Antibody variants against a DUF1330 domain-containing protein

The target is a DUF1330 domain-containing protein from Pseudomonadota: MKGYLVLDFSITDFNVFKEYIEKIPQFIHQHGGKYIVQGVVPETMEGDWSPERLVILEFPSPEKAKAFLKDPDAQPLFAIRHDSTKSQLILLKDATRALQYYRDQPVT

The starting antibody Fv, numbered sequentially along each chain, is: VH: QVQLQESGAGLVKPSETLSLTCGVAGGSIEFKTWSWIRQPPGKGLEWIGEIYPNKIIVYNPSLKSRVTISVDTSKSQFSLKLSSVTAADTAVYYCARKQFTFKTSSYFAYWGQGTLVTVSS VL: DIQMTQSPSILSASVGDRVTITCRASQSVGNKLAWYQQKPGKAPTLVIYDATKLQSGVPSRFSGTESGTEFTLTISSLQPDDFATYYCQQDKSTPLTFGQGTKLEIK

Computed backbone of the complex, before any changes:
């Protein structure tokens, strides 16, 4: 069961932010994470959502993703990101379970 | 050991585009900060710009309108293009990689050998 | 932009001398300061990082200090291999900037 972190962010102070982007990959990798989407500028296809940049990280489990977010050694870097961006972060759980739910639902 | 090597034309005509490639051997190009730095003959060092692990690119404002840095991960290379060159762009061009430890600053621990590019009619 | 000002521009010294090169930042860079050595026709090599920390493989006669916006590189007993040009560089704020260099020459 995979866990996914989705970060929607805009940089307000690049000189503060650059320490985060230089160092955070080692902590992602230490918790078994990998980049699926590495801070790209998304193209809006429908609606008003227009993120400046988007990151998607995949972890071996939702618990590994949460462990990354709670890592005491990474907290100074998260503080740097909070001080230098407007950002929102969500956790997505196993998409396979979501698909199985819809597949098993009676048609009404 | 990570090894960096610049390559490209050593002579460029005024108003044309300077184009260089840095080959990366002995390590991954992924998730590192890659930089271009130049040095006019007999003068000091000037930072041109760099690409960060999240693919954000920052350029020296003095060159921003003329410079492009890019990465080709499949070839383990990153590149510099500098358009509309003049004699003032004559320099040795270095590619470099930043290094850091947790809680330390970034610094240029790995440099290519440098390549002289001369802008001349 | 943060300007890095080195002094002196040229330093003449003899083997065995103690030498000090100074770098001043136009505004605070914290400890985000490095020192590089460059020999003619060669790329720069890292000597000091984090203002005071010695890079692996660099002789212990090299040391760095930090006081506010003023930084020093000291060589306690100059060796023939140490004659080179030295640059400080700040990594606090883009554009990243180097000092103008100090050429250390044999007297």
């Amino acid at each position: 069961m995979k866990g996914y972190l989705v970060l929607d962010f805009s940089i307000t102070d690049f000189n503060v932010f650059k320490e985060y982007i230089e160092k955070i990959p080692q902590f992602i990798h230490q918790h078994g994470g990998k980049y699926i989407v590495q801070g790209v500028v998304p193209e809006t296809m429908e609606g008003d959502w227009s993120p400046e940049r988007l990151v998607i990280l995949e972890f071996p489990s939702p618990e590994k993703a949460k462990a990354f977010l709670k890592d005491p050694d990474a907290q100074p870097l998260f503080a740097i990101r909070h001080d230098s961006t407007k950002s929102q972060l969500i956790l997505l759980k196993d998409a396979t379970r979501a698909l199985q739910y819809y597949r098993d639902q009676p048609v009404t | 050991q990570v090894q960096l090597q610049e390559s490209g034309a050593g002579l460029v005509k005024p108003s044309e585009t300077l184009s260089l490639t840095c080959g990366v051997a002995g390590g991954s190009i992924e998730f590192k900060t890659w930089s271009w730095i130049r040095q006019p003959p007999g003068k000091g060092l000037e930072w041109i710009g760099e690409i960060y692990p999240n693919k954000i690119i920052v350029y020296n404002p003095s060159l921003k309108s003329r410079v492009t840095i890019s990465v080709d991960t499949s070839k383990s290379q990153f590149s510099l293009k500098l358009s509309s060159v003049t004699a003032a762009d004559t320099a040795v061009y270095y590619c470099a990689r930043k290094q850091f430890t947790f809680k330390t600053s970034s610094y240029f621990a790995y440099w290519g050998q440098g390549t002289l590019v001369t802008v001349s009619s | 932009d943060i300007q890095m000002t080195q002094s002196p521009s040229i330093l003449s010294a003899s083997v065995g001398d103690r030498v000090t090169i100074t770098c001043r930042a136009s505004q605070s860079v914290g400890n985000k300061l490095a020192w590089y050595q460059q020999k003619p026709g060669k790329a720069p090599t890292l000597v000091i990082y984090d203002a005071t920390k010695l890079q692996s493989g660099v002789p212990s006669r090299f040391s760095g200090t930090e006081s506010g916006t003023e930084f020093t590189l000291t060589i306690s007993s100059l060796q023939p291999d140490d004659f080179a040009t030295y640059y400080c560089q700040q990594d606090k704020s883009t554009p990243l900037t180097f000092g103008q260099g100090t050429k250390l020459e044999i007297k």

All structures and binding outcomes here are computed predictions, untested by experiment.

1. Does aspartate in place of VH Ile56 reduce the binder's affinity for the target? Yes, predicted affinity falls sharply. This CDR-H2 isoleucine rests against the target's Phe14 and Arg53, and the mutant cannot be placed reliably on the target. Aspartate might seem a good partner for the arginine, but it probably costs too much to trade a nonpolar contact with the phenyl ring for a charge.

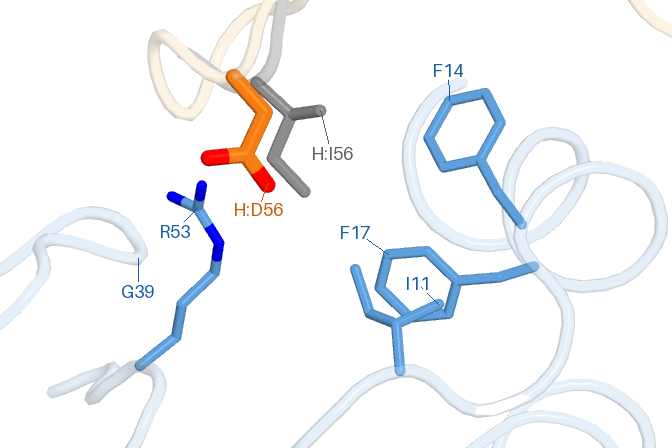
Aspartate (orange) in place of VH Ile56 (gray), overlaid on the starting pose, with target residues including Phe14 and Arg53 in blue. Dashes in these pictures mark polar contacts in a single prediction; the text goes by what most predictions agree on, which may be fewer bonds.

2. Is binding better with threonine in place of VL Ser93, or not? No, it is predicted to be worse. The serine, in CDR-L3, forms a hydrogen bond with the target's Asn15, while the mutant's contacts are uncertain. Threonine keeps the hydroxyl, so the trouble may be its extra methyl group, which branches close to the loop's backbone.

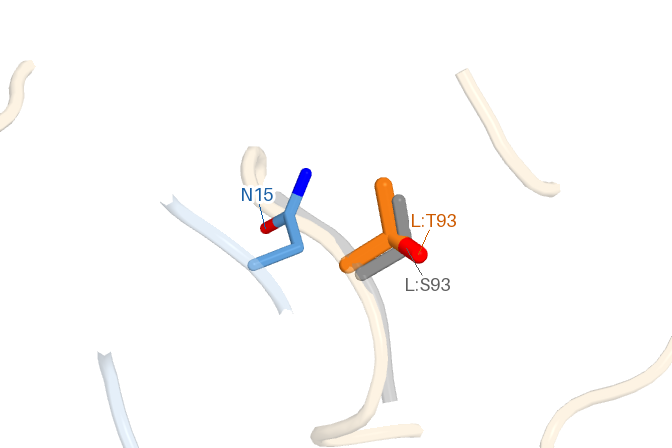
Threonine in place of VL Ser93, beside target Asn15.

3. Would the mutant with asparagine in place of VL Thr94 bind less well than the parent sequence? Yes, less well in the model. This CDR-L3 threonine makes backbone and side-chain hydrogen bonds with the target's Asn15 and leans on its Lys18. No dependable binding position emerges for the mutant. Asparagine can also form hydrogen bonds, but its different shape and reach may not suit this arrangement.

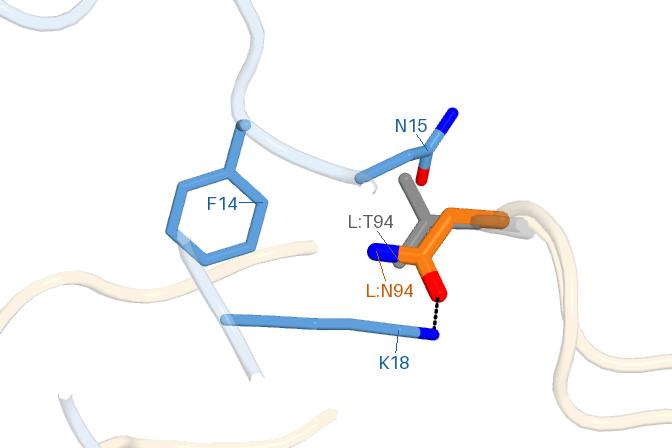
Asparagine in place of VL Thr94, with target Phe14, Asn15 and Lys18.

4. Does asparagine in place of VH Pro53 weaken or strengthen binding? It greatly weakens predicted binding. The CDR-H2 proline lies against Ile21, Glu22 and Pro25 on a target helix, and without it the bound arrangement is unclear. Its ring probably both supplies a compact nonpolar surface and holds the loop in shape, jobs that a flexible, polar asparagine does poorly.

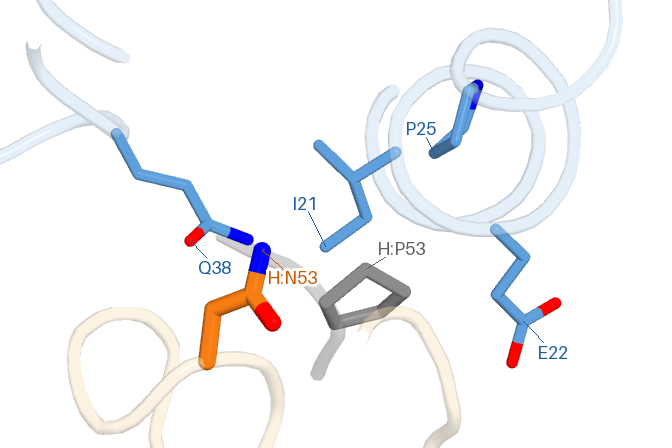
Asparagine in place of VH Pro53, overlaid on the parent's pose, with target Ile21, Glu22 and Pro25.

5. Should I expect arginine in place of VH Phe100 to leave binding intact, or change it? Expect a large change for the worse. The CDR-H3 phenylalanine touches the target's Glu22 and Lys23, but the model cannot settle where the mutant binds. Although arginine could pair with that glutamate, it may bring an unwelcome positive charge near target Lys23 and near VH Lys98, which already pairs with it.

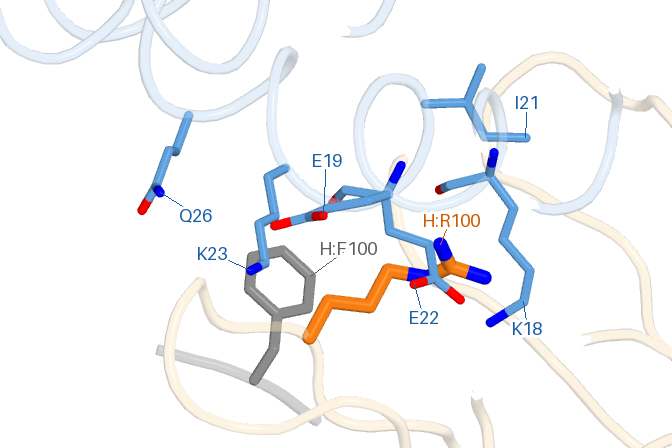
Arginine in place of VH Phe100, overlaid on the parent's pose, with target Glu22, Lys23 and their neighbors.

6. Does arginine in place of VH Tyr52 reduce affinity? Yes, computed affinity drops a long way. From CDR-H2, the tyrosine spans the target's Phe14, Lys18, Ile21 and Glu22, whereas the mutant has no trustworthy fit. A broad aromatic ring can cover both hydrophobic residues and the carbon stems of charged ones, which a flexible, charged arginine probably cannot do here.

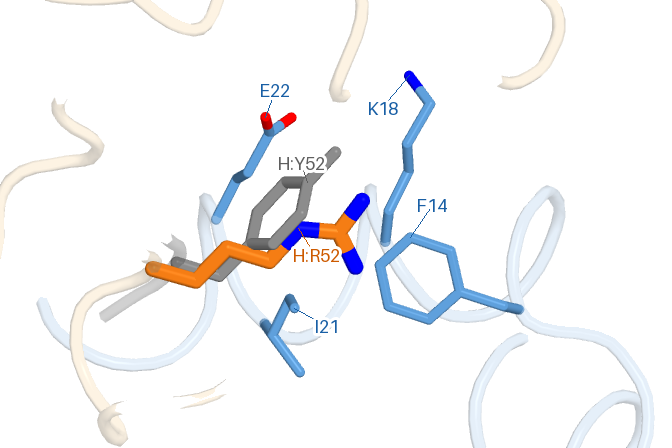
Arginine in place of VH Tyr52, overlaid on the parent's pose, with target Phe14, Lys18, Ile21 and Glu22.

7. Is binding better with glycine in place of VL Lys32, or not? No, modelled binding is far worse. This CDR-L1 lysine forms a salt bridge with the target's Glu19. The mutant's placement is uncertain, but glycine has no side chain with which to make that bridge. Losing the charge pair is the likely cause, and a looser loop may add to it.

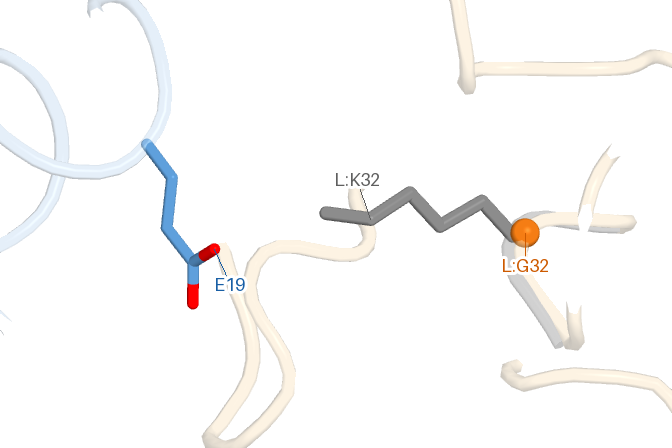
Glycine in place of VL Lys32, overlaid on the parent's pose, with target Glu19.

8. Would the mutant with leucine in place of VH Tyr52 bind less well than the parent sequence? Yes, it is predicted to bind less well. Whether leucine keeps any of the ring's contacts with target Phe14, Lys18, Ile21 and Glu22 is unresolved. The loss is smaller than with arginine, suggesting that nonpolar character helps but cannot replace tyrosine's reach and flat face.

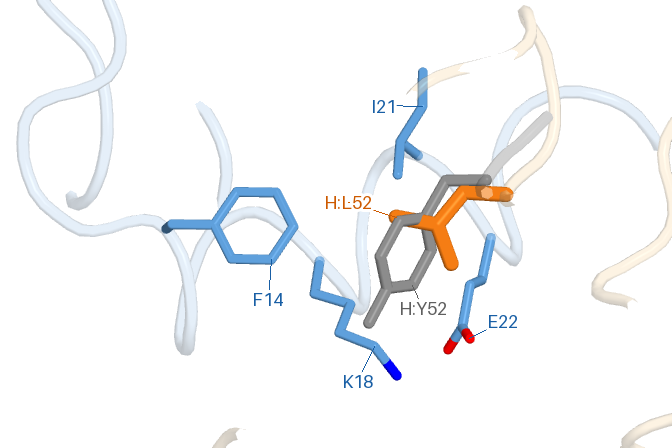
Leucine in place of VH Tyr52, with target Phe14, Lys18, Ile21 and Glu22.

9. Does glutamine in place of VL Lys92 weaken or strengthen binding? It weakens it severely in the prediction. This CDR-L3 lysine only grazes the target's Asn15 and Lys18, yet the mutant yields no reliable complex. Direct contacts do not explain the result. The lysine might support the loop's shape or the local charge balance.

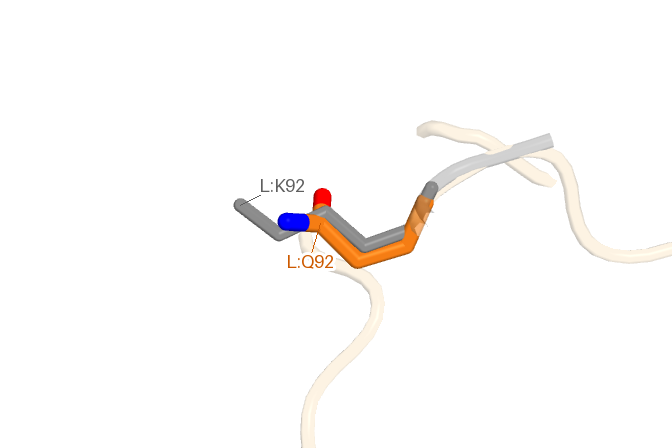
Glutamine in place of VL Lys92, overlaid on the parent's pose.

10. Should I expect methionine in place of VH Phe102 to leave binding intact, or change it? Expect a change for the better. The CDR-H3 phenylalanine meets the target's Phe27 and Leu77, and methionine keeps both while also reaching its Lys23 and Gln26. Elsewhere, VH Thr33 gains a hydrogen bond to target Glu22, and VL Asp91 no longer sits close to that like charge. A flexible nonpolar chain may follow the helix more closely than a rigid ring. This mutant becomes the parent sequence.

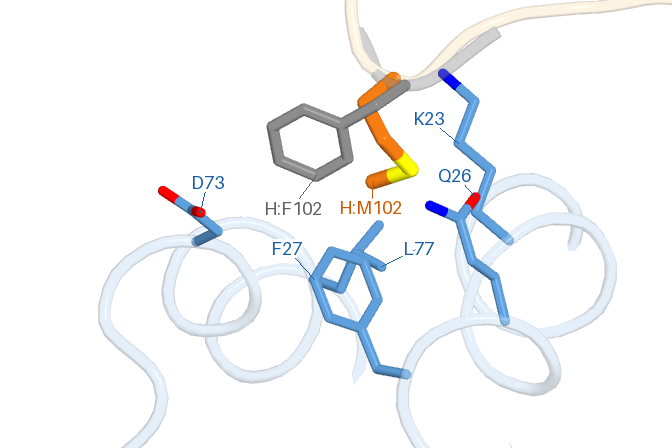
Methionine in place of VH Phe102, with target Lys23, Gln26, Phe27 and Leu77.

11. Does aspartate in place of VH Tyr52 reduce affinity? Yes, by a wide margin in the model. The tyrosine covers target Phe14, Lys18, Ile21 and Glu22, and no clear binding mode is found with aspartate. The short acid probably leaves the hydrophobic surface uncovered and repels the glutamate, outweighing any attraction to the lysine.

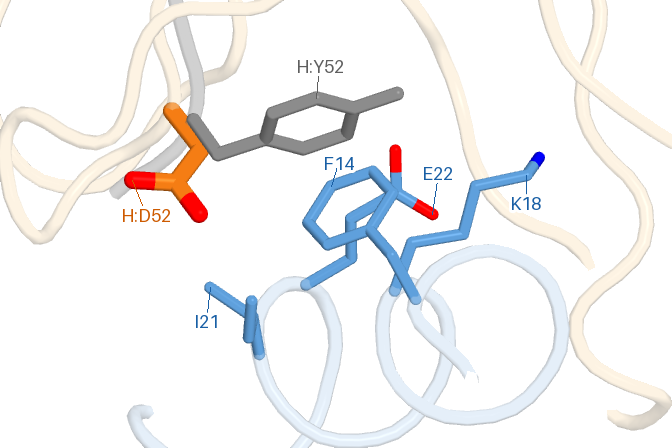
Aspartate in place of VH Tyr52, overlaid on the parent's pose, with target Phe14, Lys18, Ile21 and Glu22.

12. Is binding better with asparagine in place of VL Ser93, or not? Better, yes, according to the prediction. Serine's hydrogen bond to the target's Asn15 gives way to a packing contact with the same residue, so that bond appears dispensable. Asparagine branches farther from the backbone than threonine and may fit more easily, though the contacts alone do not account for the gain. The edit joins VH Met102 in the parent sequence.

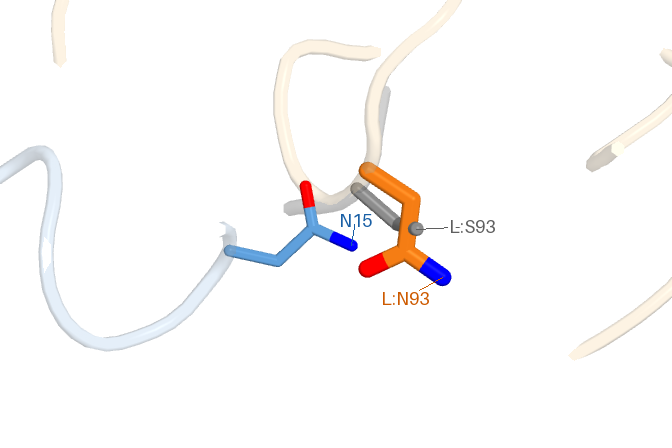
Asparagine in place of VL Ser93, beside target Asn15.

13. Would the mutant with lysine in place of VH Pro53 bind less well than the parent sequence? Yes, it is expected to bind far less well. In the current parent, proline sits against the target's Ile21 and Glu22, while the lysine's contacts cannot be assigned with confidence. Taken with the asparagine result, this suggests that proline's compact, rigid shape matters more than a possible salt bridge.

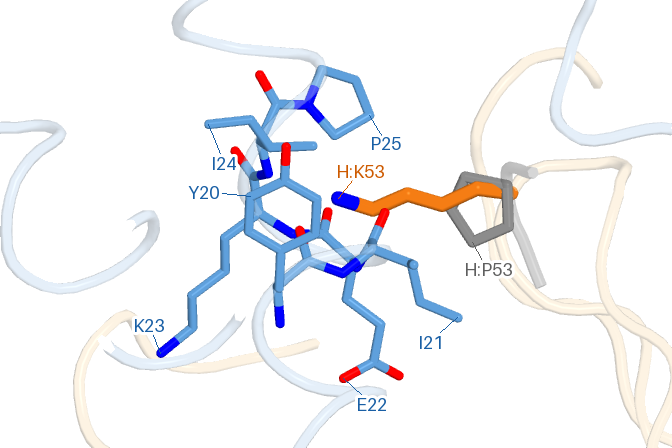
Lysine in place of VH Pro53, overlaid on the parent's pose, with target Ile21, Glu22 and their neighbors.

14. Does lysine in place of VH Tyr52 weaken or strengthen binding? It weakens computed binding drastically. The ring's contacts with target Phe14, Lys18, Ile21 and Glu22 again give way to an uncertain complex. Charges of either sign fare worse here than leucine does, which points to a site that needs a broad, uncharged surface.

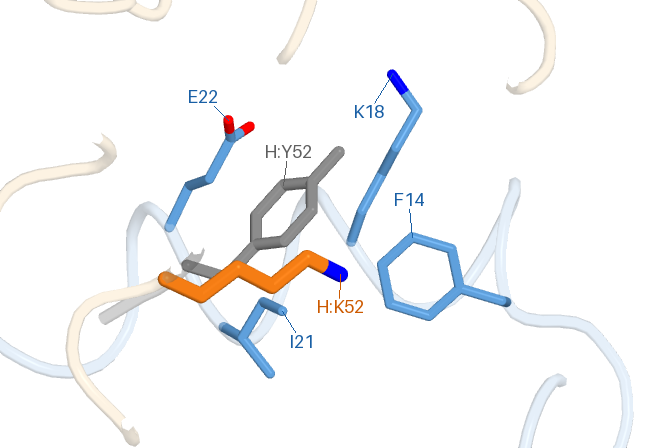
Lysine in place of VH Tyr52, overlaid on the parent's pose, with target Phe14, Lys18, Ile21 and Glu22.

15. Should I expect tryptophan in place of VH Met102 to leave binding intact, or change it? Expect a change for the worse. In the current parent, methionine lies along the target's Lys23, Gln26 and Phe27, with a backbone hydrogen bond to that lysine. Tryptophan keeps only Phe27 of these and adds target Asp73, while VL Asp91 is again close to target Glu22. Like phenylalanine, the bulky ring may keep the loop from settling against the helix.

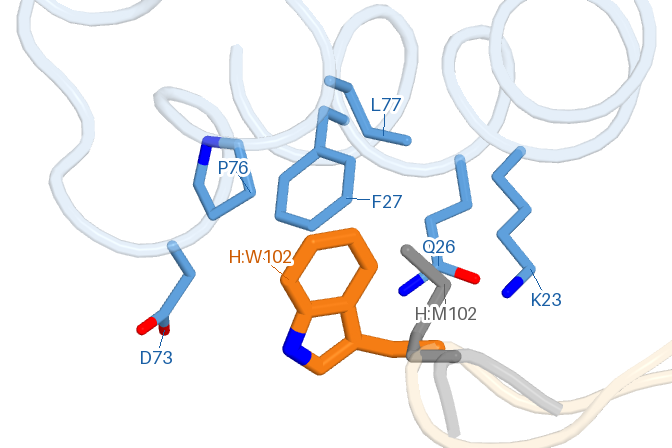
Tryptophan in place of VH Met102, with target Lys23, Gln26, Phe27 and Asp73.

16. Does leucine in place of VH Asn54 reduce affinity? No, it raises predicted affinity. The CDR-H2 asparagine touches only the target's Ile21, whereas leucine also reaches Tyr35 and Gln38 in the target's strand region. VH Ile56 gains a contact with target Phe17 as well. Leucine probably fills a largely nonpolar space between helix and strand better than an amide does. The edit is carried into the parent sequence.

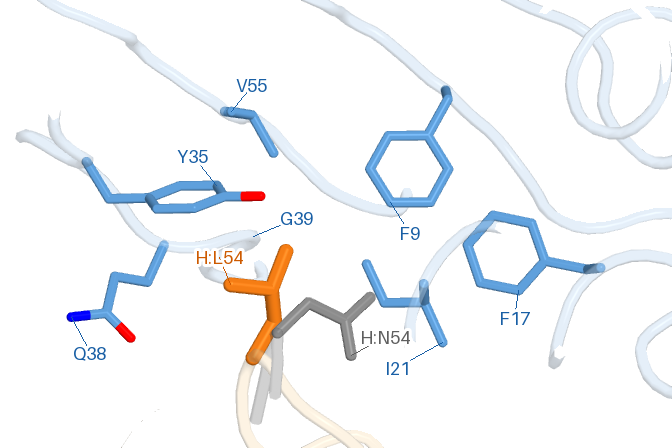
Leucine in place of VH Asn54, with target Phe17, Ile21, Tyr35 and Gln38.

17. Is binding better with glutamine in place of VH Leu54, or not? No, the model makes it worse. Glutamine keeps leucine's contacts with target Ile21, Tyr35 and Gln38, and adds a hydrogen bond to the tyrosine. However, VH Phe31 loses target Gln38, and VH Ile56 trades target Phe17 for Ile21. The new bond apparently does not repay the cost of taking a polar group out of water and shifting its neighbors.

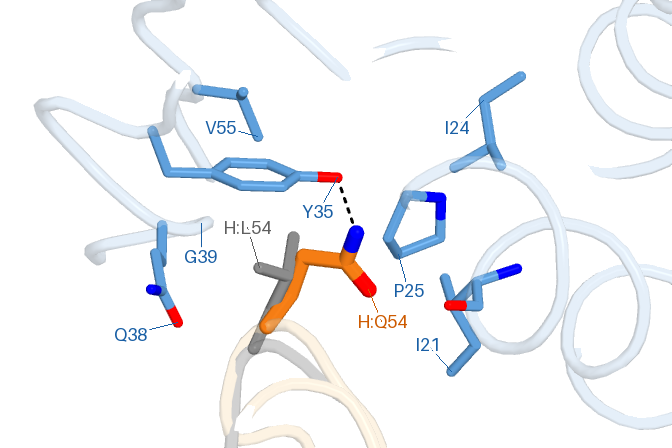
Glutamine in place of VH Leu54, with target Ile21, Tyr35 and Gln38.

18. Would the mutant with glycine in place of VH Phe100 bind less well than the parent sequence? No, it is predicted to bind about as well. The ring's contacts with target Glu22 and Lys23 disappear, and glycine makes no lasting ones. VH Pro53 regains target Pro25, while VH Thr33 loses its hydrogen bond to target Glu22 and VL Asp91 comes near that acid. The ring seems dispensable, so arginine's earlier penalty probably comes from what arginine adds, although the parents differ. The parent sequence keeps phenylalanine.

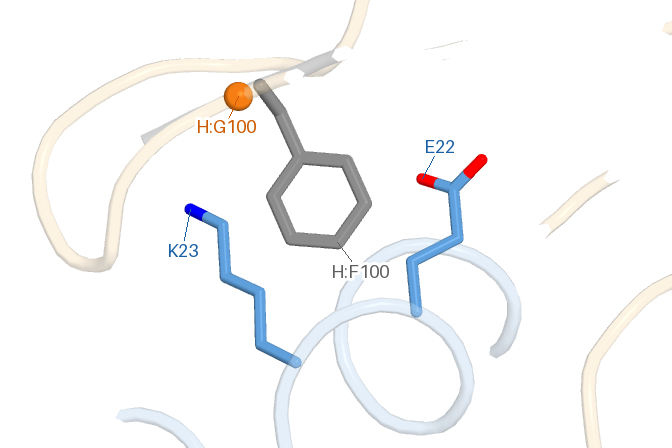
Glycine in place of VH Phe100, with target Glu22 and Lys23.

The best design of the series has leucine in place of VH Asn54, methionine in place of VH Phe102 and asparagine in place of VL Ser93. Its interface is modelled with confidence, and it is predicted to bind far better than the starting design.

Its sequence is: VH: QVQLQESGAGLVKPSETLSLTCGVAGGSIEFKTWSWIRQPPGKGLEWIGEIYPLKIIVYNPSLKSRVTISVDTSKSQFSLKLSSVTAADTAVYYCARKQFTMKTSSYFAYWGQGTLVTVSS VL: DIQMTQSPSILSASVGDRVTITCRASQSVGNKLAWYQQKPGKAPTLVIYDATKLQSGVPSRFSGTESGTEFTLTISSLQPDDFATYYCQQDKNTPLTFGQGTKLEIK

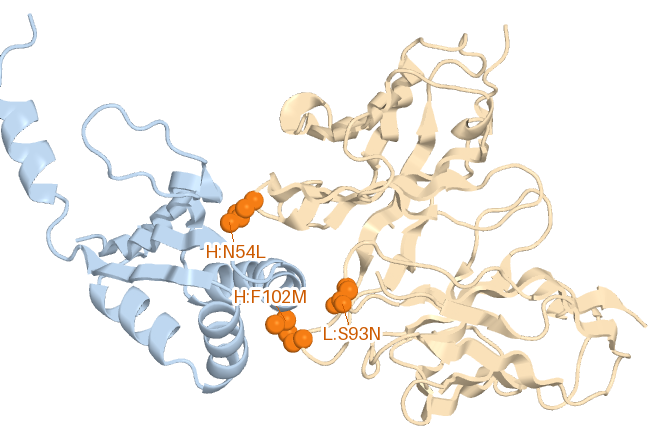
The whole final complex, with the target in pale blue, the binder in pale orange and the side chains that differ from the start as orange spheres.

Against this target, the predictions favor an uncharged, largely nonpolar CDR-H2 surface over the target's Phe14, Phe17, Ile21 and Tyr35. That means a broad ring at VH Tyr52, a rigid one at VH Pro53, and aliphatic side chains at VH Leu54 and Ile56. Along the target's Lys23, Gln26 and Phe27, they prefer the flexible VH Met102 to an aromatic residue.

Around this patch, they favor matched polar partners: a positive VL Lys32 for target Glu19, and VL Asn93 and Thr94 for target Asn15. VL Lys92 is worth keeping despite its slight contact. The best model also pairs VL Asp91 with target Lys18, and VH Thr33, Lys98 and Ser106 with target Glu22, though no edit tests these positions.

The predictions argue against charge at VH 52, lysine at VH 53, aspartate at VH 56 and arginine at VH 100, even with an opposite charge nearby on the target. They also disfavor amides at VH 53, VH 54 and VL 94, and threonine at VL 93. VH 100 tolerates losing its side chain, and at VH 54 and VL 93 a good fit appears to count for more than an extra hydrogen bond.